Designing a nanobody against a putative redox protein from Elusimicrobium

A lysine projecting from a helix was the landmark of this site on the target, a putative redox protein from Elusimicrobium. The starting nanobody met it with a salt bridge, a hydrogen bond and nonpolar packing, while its CDR2 paired with a nearby target strand. All structures and outcomes described here were computed rather than measured, and real binding may differ.

Target sequence: MSKIVTTYLGDGEAESFYPEVGEKIFTDLPLDNGGKGRKFSATDIFTASLAACIVTIMGKMAESRGDSLKGAKIEIEKIMESNPRRIGKFIIDIIFPEGISKEKMEMYSKVIHTCPVHNSIHPDIKVEVNIK

Starting nanobody sequence: QVQLVESGGGLVQAGGSLRLSCAASGSISNIISMGWYRQAPGKQRELVAAILKGIIYLYADSVKGRFTISRDNAKNTVYLQMNSLKPGDTAVYYCNLEIKEDDGEADYWGQGTQVTVSS

Backbone model:
Amino acid sequence: MSKIVTTYLGDGEAESFYPEVGEKIFTDLPLDNGGKGRKFSATDIFTASLAACIVTIMGKMAESRGDSLKGAKIEIEKIMESNPRRIGKFIIDIIFPEGISKEKMEMYSKVIHTCPVHNSIHPDIKVEVNIK
Amino acid sequence: QVQLVESGGGLVQAGGSLRLSCAASGSISNIISMGWYRQAPGKQRELVAAILKGIIYLYADSVKGRFTISRDNAKNTVYLQMNSLKPGDTAVYYCNLEIKEDDGEADYWGQGTQVTVSS
């Protein structure tokens, strides 16, 4: 397994490269933290990683039960706090595709507690999940 | 042996508020979720709100923005604050506790408390 290599590009920008897959992610400092806000910030990537983990865990559970969550969406918002600057809360809306019963929506949403990204974040971060 | 005691139900006019509480007692470890379901006559029981692993606050779409689930950090107790109540919220509200066991999950349910919202 290769390491992810992150290089500072100057002017608040960074490139993170995953050689094993050949993929890159670019970040910039956000406007509200002294940057130009041209790209995802580091905390935006952190936020997106939680959403990706949630939708993937739900999707895999559904597939194992003969369902499909293809087209499901996670809308996620980070709520920033200060002293120190940190994420204090995530607000998550889960939007299921058509054809998923309410009972199944409830079941799949509960699997979120098994998400590795969620289980790796600071426990003081509040997570609110709304089933749409 | 786990016991769940609900309280706080009753009759309220539309637009009003109620606060439900549920206290869990007994041998409780490895809590997966604790929260509230409701069942109206002729309907299937549905999720209202739950706290997963003590830190994820899960809500049904129908109650978002009106109901708030919270917990007492020192106790195995959850609360449901129900604001802006509507006749459609009329149901028996059940407390639910899920815990992790070695080879599965175990569910415990309260007896239910009636909430009636008059128009």

Each trial mutated the incumbent, the best design so far, and was compared with it. Target residues are labelled as such, and all others belong to the nanobody.

Trial 1, Leu58Phe/Glu98Arg, underperformed badly in silico. Leu58 in CDR2 had rested against target Ser109, Val129 and Ile131, and Glu98 in CDR3 had formed a salt bridge with target Lys110. The variant could not be placed reliably. A ring may have crowded the first site, or arginine may have repelled the lysine.

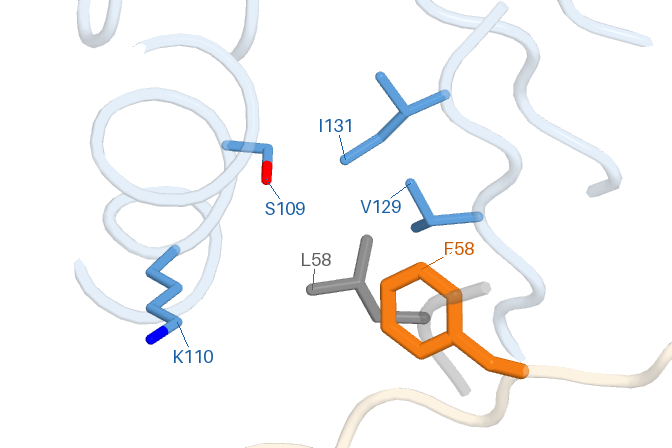
Leu58Phe is shown near target Ser109, Val129 and Ile131, with the old side chain gray, the new one orange and target residues blue. The close-ups each come from a single predicted structure, whose polar contacts are dashed; the text goes by what most predictions agree on, which may be fewer bonds.

With Leu52Trp/Tyr59Leu in trial 2, predicted affinity decreased sharply. In CDR2, Leu52 had lain against target Lys110, while Tyr59 had touched target Glu128 and paired its backbone with target Val129 and Ile131. No dependable binding mode emerged, possibly because tryptophan was too large to sit beside the helix.

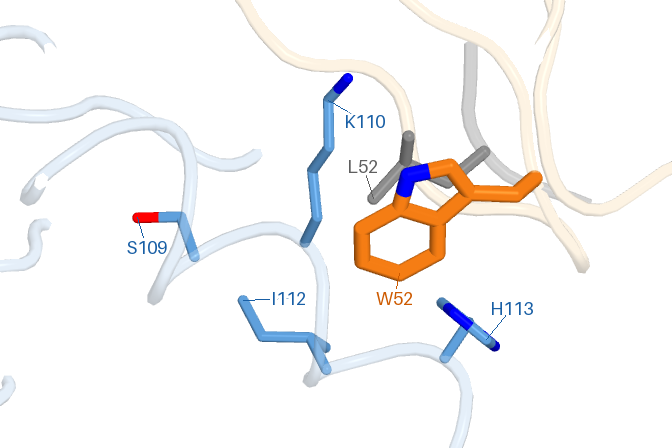
Leu52Trp is shown with target Lys110, Ile112 and His113.

Trial 3 introduced Lys53Arg/Ile55Leu in CDR2, and the modelled interface improved. Arginine kept the lysine's contact with target His113. Leu55 still met target His118 and also reached target Pro123, while Leu52 gained contact with target His113. The extra packing may have helped, and both mutations entered the incumbent.

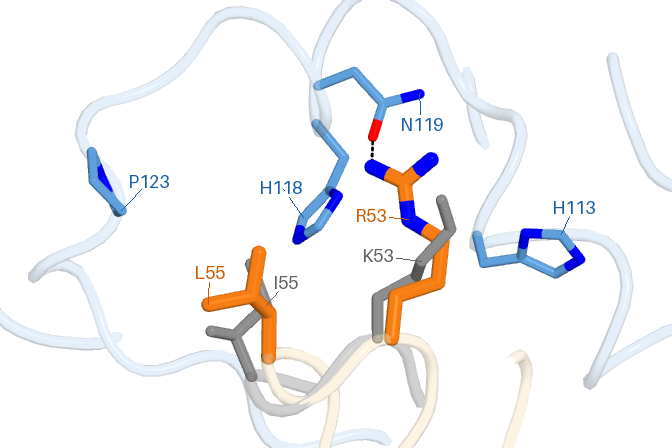
Lys53Arg/Ile55Leu is shown with target His113, His118 and Pro123.

For Leu55Phe/Ile56His, trial 4, predicted affinity was far lower. Leu55 had touched target His118 and Pro123, and its CDR2 neighbour Ile56 had nestled among target Ile112, His113, His118, Val127 and Val129. The variant's placement was uncertain, but a polar ring plausibly suited this largely nonpolar pocket between helix and strand less well.

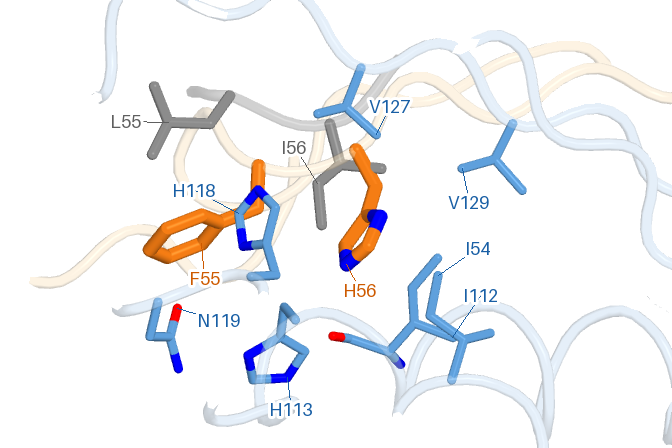
Leu55Phe/Ile56His is overlaid on the earlier design's pose, near target Ile112, His118 and Val127.

In trial 5, Tyr57Ser/Leu58Lys, the modelled interface deteriorated severely. Tyr57 in CDR2 had made backbone hydrogen bonds with target Val127 and Val129, and no credible complex remained. Serine could in principle make the same bonds, so suspicion fell on the charge introduced where Leu58 had covered target Val129 and Ile131.

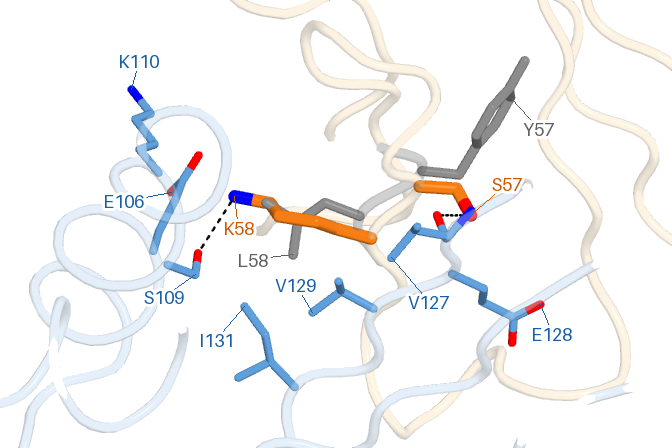
Tyr57Ser/Leu58Lys is shown with target Ser109, Val127, Val129 and Ile131.

Trial 6 made Arg53Lys/Asp107Glu, and predicted affinity increased. The restored lysine still leaned on target His113, and position 107 in CDR3 had no lasting target contact with either side chain. The Gly54 backbone gained a hydrogen bond to target His118 as Leu55 lost its packing there. That exchange may have helped, though neither mutation could be credited alone. Both were kept.

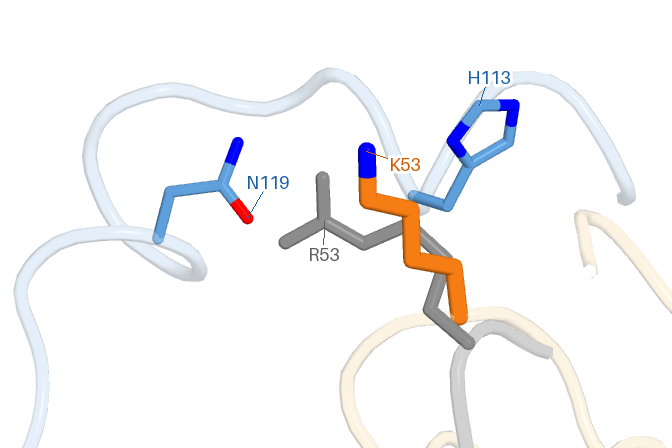
Arg53Lys is shown with target His113 and Asn119.

Ser33Gly/Asn96His, trial 7, left predicted affinity about the same. Ser33 in CDR1 and Asn96 in CDR3 had only grazed target Lys110; histidine still did, while glycine made no steady contact. The Glu98 salt bridge to that lysine disappeared, suggesting that it was not indispensable. The incumbent stayed.

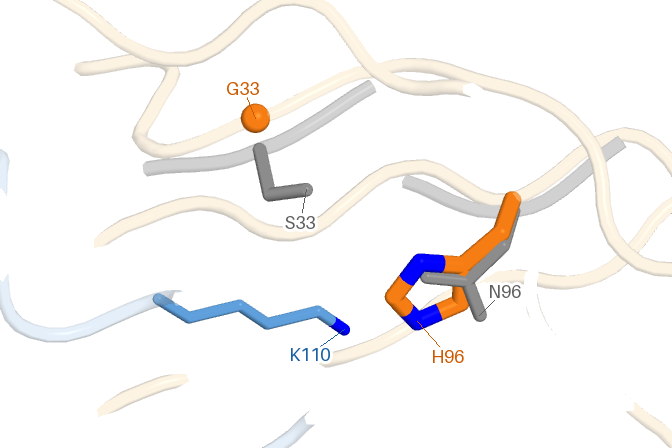
Ser33Gly/Asn96His is shown with target Lys110.

Trial 8 combined Ile32Gln/Leu55Tyr/Ile56Tyr/Tyr59Trp and underperformed greatly in silico. Ile32 in CDR1 had contacted target His113, Leu55 had skimmed target Pro123 and Val127, Ile56 had filled the pocket, and Tyr59 had lined the strand. The larger rings may have crowded the interface, but there was no trustworthy structure to confirm it.

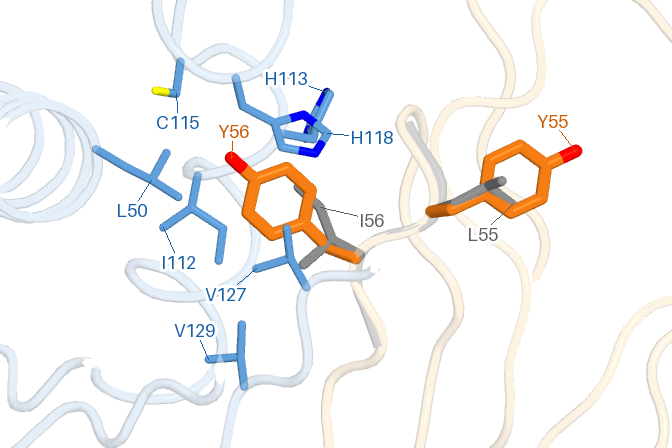
Leu55Tyr/Ile56Tyr is shown with target Ile112, His113, His118 and Val127.

After Ile32Leu/Leu55Val/Ile56Leu/Glu98Pro in trial 9, predicted affinity was much lower. The nanobody found no convincing position. Leucine preserved the nonpolar character of Ile56 but changed its branching in the pocket, while proline removed the charge facing target Lys110 and may have distorted CDR3.

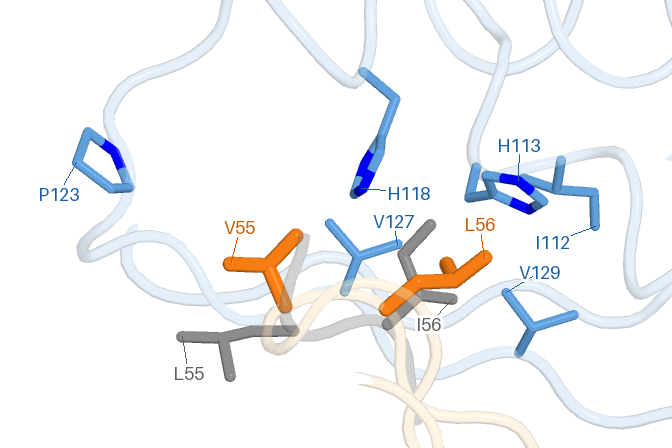
Leu55Val/Ile56Leu is shown with target Ile112, His118, Pro123 and Val127.

Trial 10 brought Ile32Phe/Leu52Asn/Ile56Met/Tyr57Arg, and the modelled interface deteriorated markedly. The old residues had spanned the site from target Lys110 and His113 to the strand, and their replacements could not be located with confidence. Polar asparagine against the helix and flexible methionine in the pocket were both plausible liabilities.

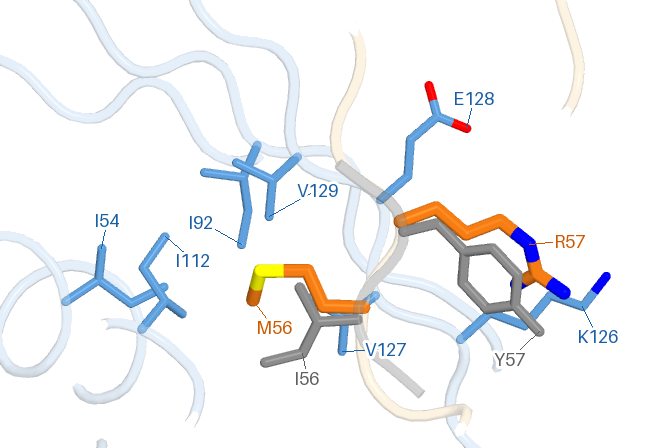
Ile56Met/Tyr57Arg is overlaid on the earlier design's pose, near target Ile112, Val127, Glu128 and Val129.

With Ile56Phe/Tyr59Gln in trial 11, predicted affinity decreased steeply. Phenylalanine occupied the pocket but lost isoleucine's contact with target Val129. Gln59 kept the backbone pairing and traded packing on target Glu128 for packing and a hydrogen bond with target Asn130. These modest changes did not readily explain so large a loss.

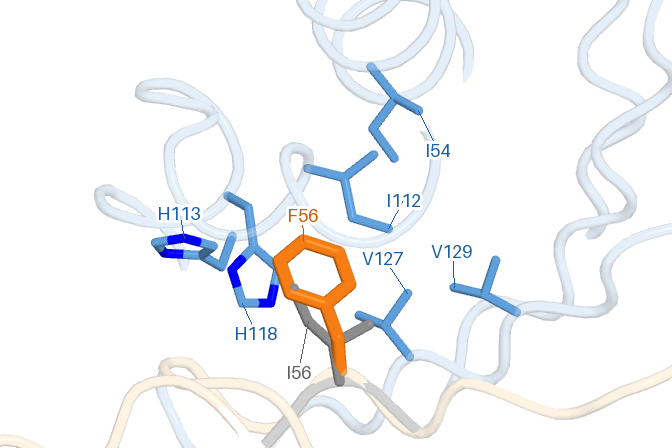
Ile56Phe is shown with target Ile112, His113, His118, Val127 and Val129.

Trial 12, Ser33Ala/Leu55Gly, outperformed the incumbent in silico. Ala33 gave up serine's faint contact with target Lys110. Leu55 had merely brushed target Pro123 and Val127, and glycine brushed only the latter. No new contact accounted for the gain, though glycine may have eased the CDR2 turn. Both mutations were carried forward.

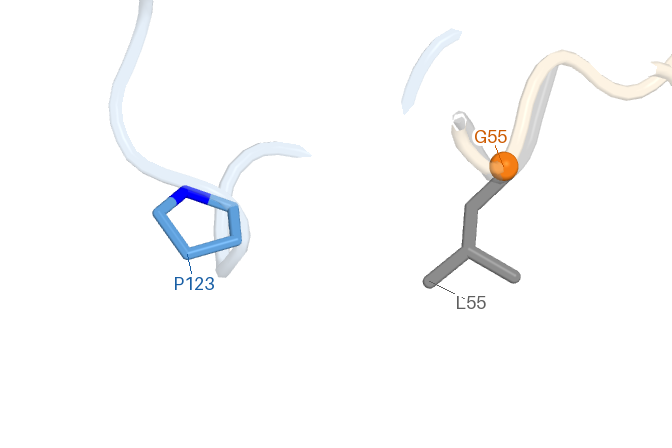
Leu55Gly is shown with target Pro123.

In trial 13, Ile56Asp/Leu58Tyr, predicted affinity was far lower. Both original side chains had covered nonpolar surface around target Val129, and the variant had no reliable docking arrangement. Burying a carboxylate is generally costly, and tyrosine may also have been too bulky beside target Ser109 and Ile131.

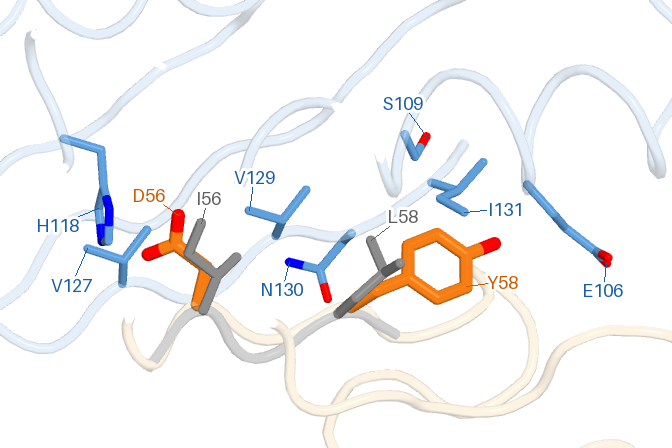
Ile56Asp/Leu58Tyr is overlaid on the earlier design's pose, near target Ser109, His118, Val129 and Ile131.

Trial 14 made Gly54Asn/Gly55Lys/Tyr57Ile/Tyr59Phe, which underperformed heavily in silico. Where Gly54 had bonded to target His118 through its backbone, asparagine packed against and hydrogen-bonded with target His113 and His118. Lys55 stayed peripheral, and positions 57 and 59 kept the strand pairing. Leu52 and Leu58 gained helix contacts, but Ile56 lost target His113 and Leu58 lost target Ile131. Replacing the glycines may have shifted how CDR2 sat.

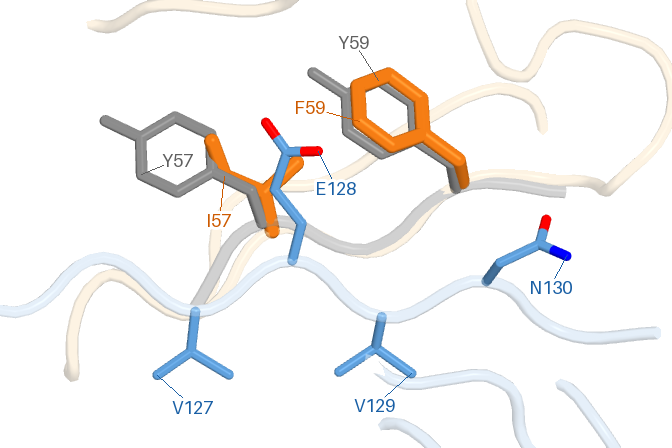
Tyr57Ile/Tyr59Phe is shown with target Val127, Glu128, Val129 and Asn130.

With Ile56Phe/Tyr59Val in trial 15, the modelled interface deteriorated greatly. Phenylalanine retained isoleucine's partners and also reached target Ile54, while Val59 kept the backbone bonds but lost target Glu128. Among other shifts, Leu58 again exchanged target Ile131 for target Lys110. Both Phe56 variants had now fared poorly, suggesting an awkward fit, although each also changed position 59.

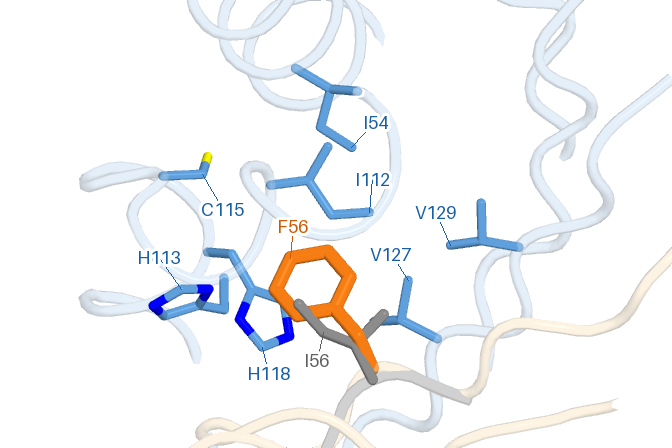
Ile56Phe is shown with target Ile54, Ile112, His118 and Val129.

Trial 16 introduced Ile32Asn/Ala33Ser/Tyr57Leu/Tyr59Ser, and predicted affinity was higher. Asn32 maintained contact with target His113, and Ser33 again grazed target Lys110. With the strand pairing intact, Leu57 took over packing against target Glu128 from position 59, where serine now hydrogen-bonded to target Asn130. Tyr37 and Leu58 gained packing against target Lys110. These gains perhaps outweighed the loss of the Gly54 bond to target His118 and the Ile56 contact with target Val129. The variant became the incumbent.

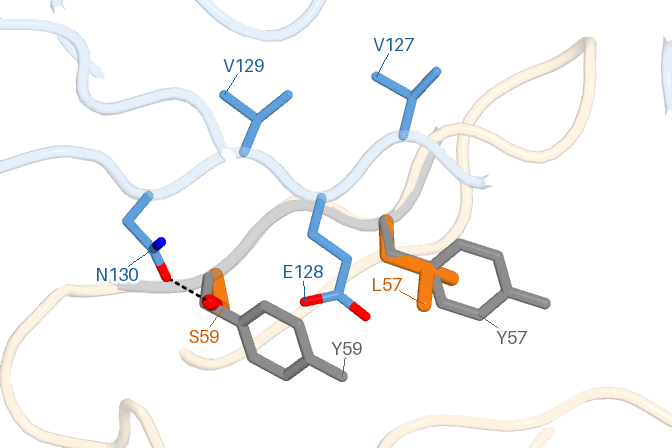
Tyr57Leu/Tyr59Ser is shown with target Val127, Glu128, Val129 and Asn130.

For Ser33Asp/Gly54Ala, trial 17, predicted affinity decreased sharply. Aspartate turned a glancing contact with target Lys110 into a salt bridge, and alanine, like glycine, hardly met target His118. However, Asn32 lost its packing with target His113, Tyr37 with target Lys110, and Leu52 with target Ile112. Either the added charge or the stiffer turn may have displaced these neighbours.

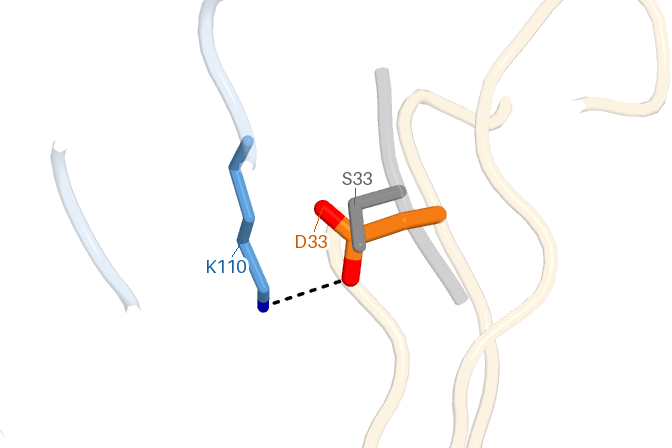
Ser33Asp is shown with target Lys110.

The best design overall came from trial 16 and far outperformed the start in silico, with a confidently predicted interface. Its net mutations were Ile32Asn/Ile55Gly/Tyr57Leu/Tyr59Ser/Asp107Glu.

Final nanobody sequence: QVQLVESGGGLVQAGGSLRLSCAASGSISNINSMGWYRQAPGKQRELVAAILKGGILLSADSVKGRFTISRDNAKNTVYLQMNSLKPGDTAVYYCNLEIKEDDGEAEYWGQGTQVTVSS

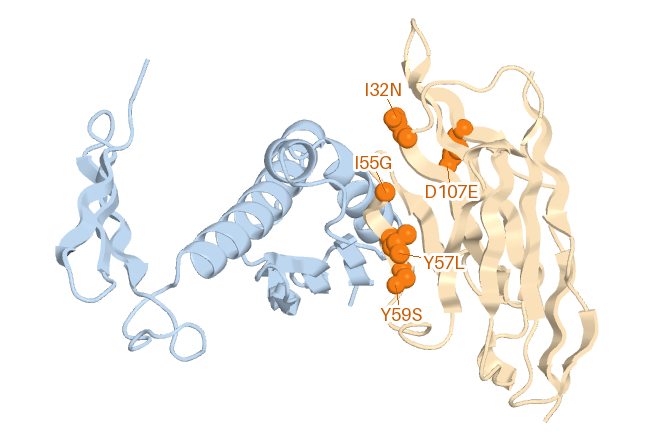
The final complex is shown with the target pale blue, the nanobody pale orange and the side chains that differ from the start as orange spheres.

The predictions favored a nanobody that extended the target's sheet, with the backbone at positions 57, 59 and 61 pairing along target Val127, Val129 and Ile131. Leucine at 57 and serine at 59 suited that strand together. Medium aliphatic side chains carried the packing: Ile56 in the pocket, Leu58 between helix and strand, and Leu52 against the helix. Around them, Asn32 and Lys53 met target His113, while Tyr37, Asn96 and Glu98 gave target Lys110 polar partners. Framework Glu46 and Lys64, never varied, formed salt bridges with target Lys102 and Asp93, respectively.

Because mutations always came in groups, individual preferences remained inferences. Within that limit, the predictions favored glycines at 54 and 55 and an unchanged Leu52, Ile56 and Leu58. They argued against rings or charges at 56 and 58, and against adding a polar bond at the expense of existing packing.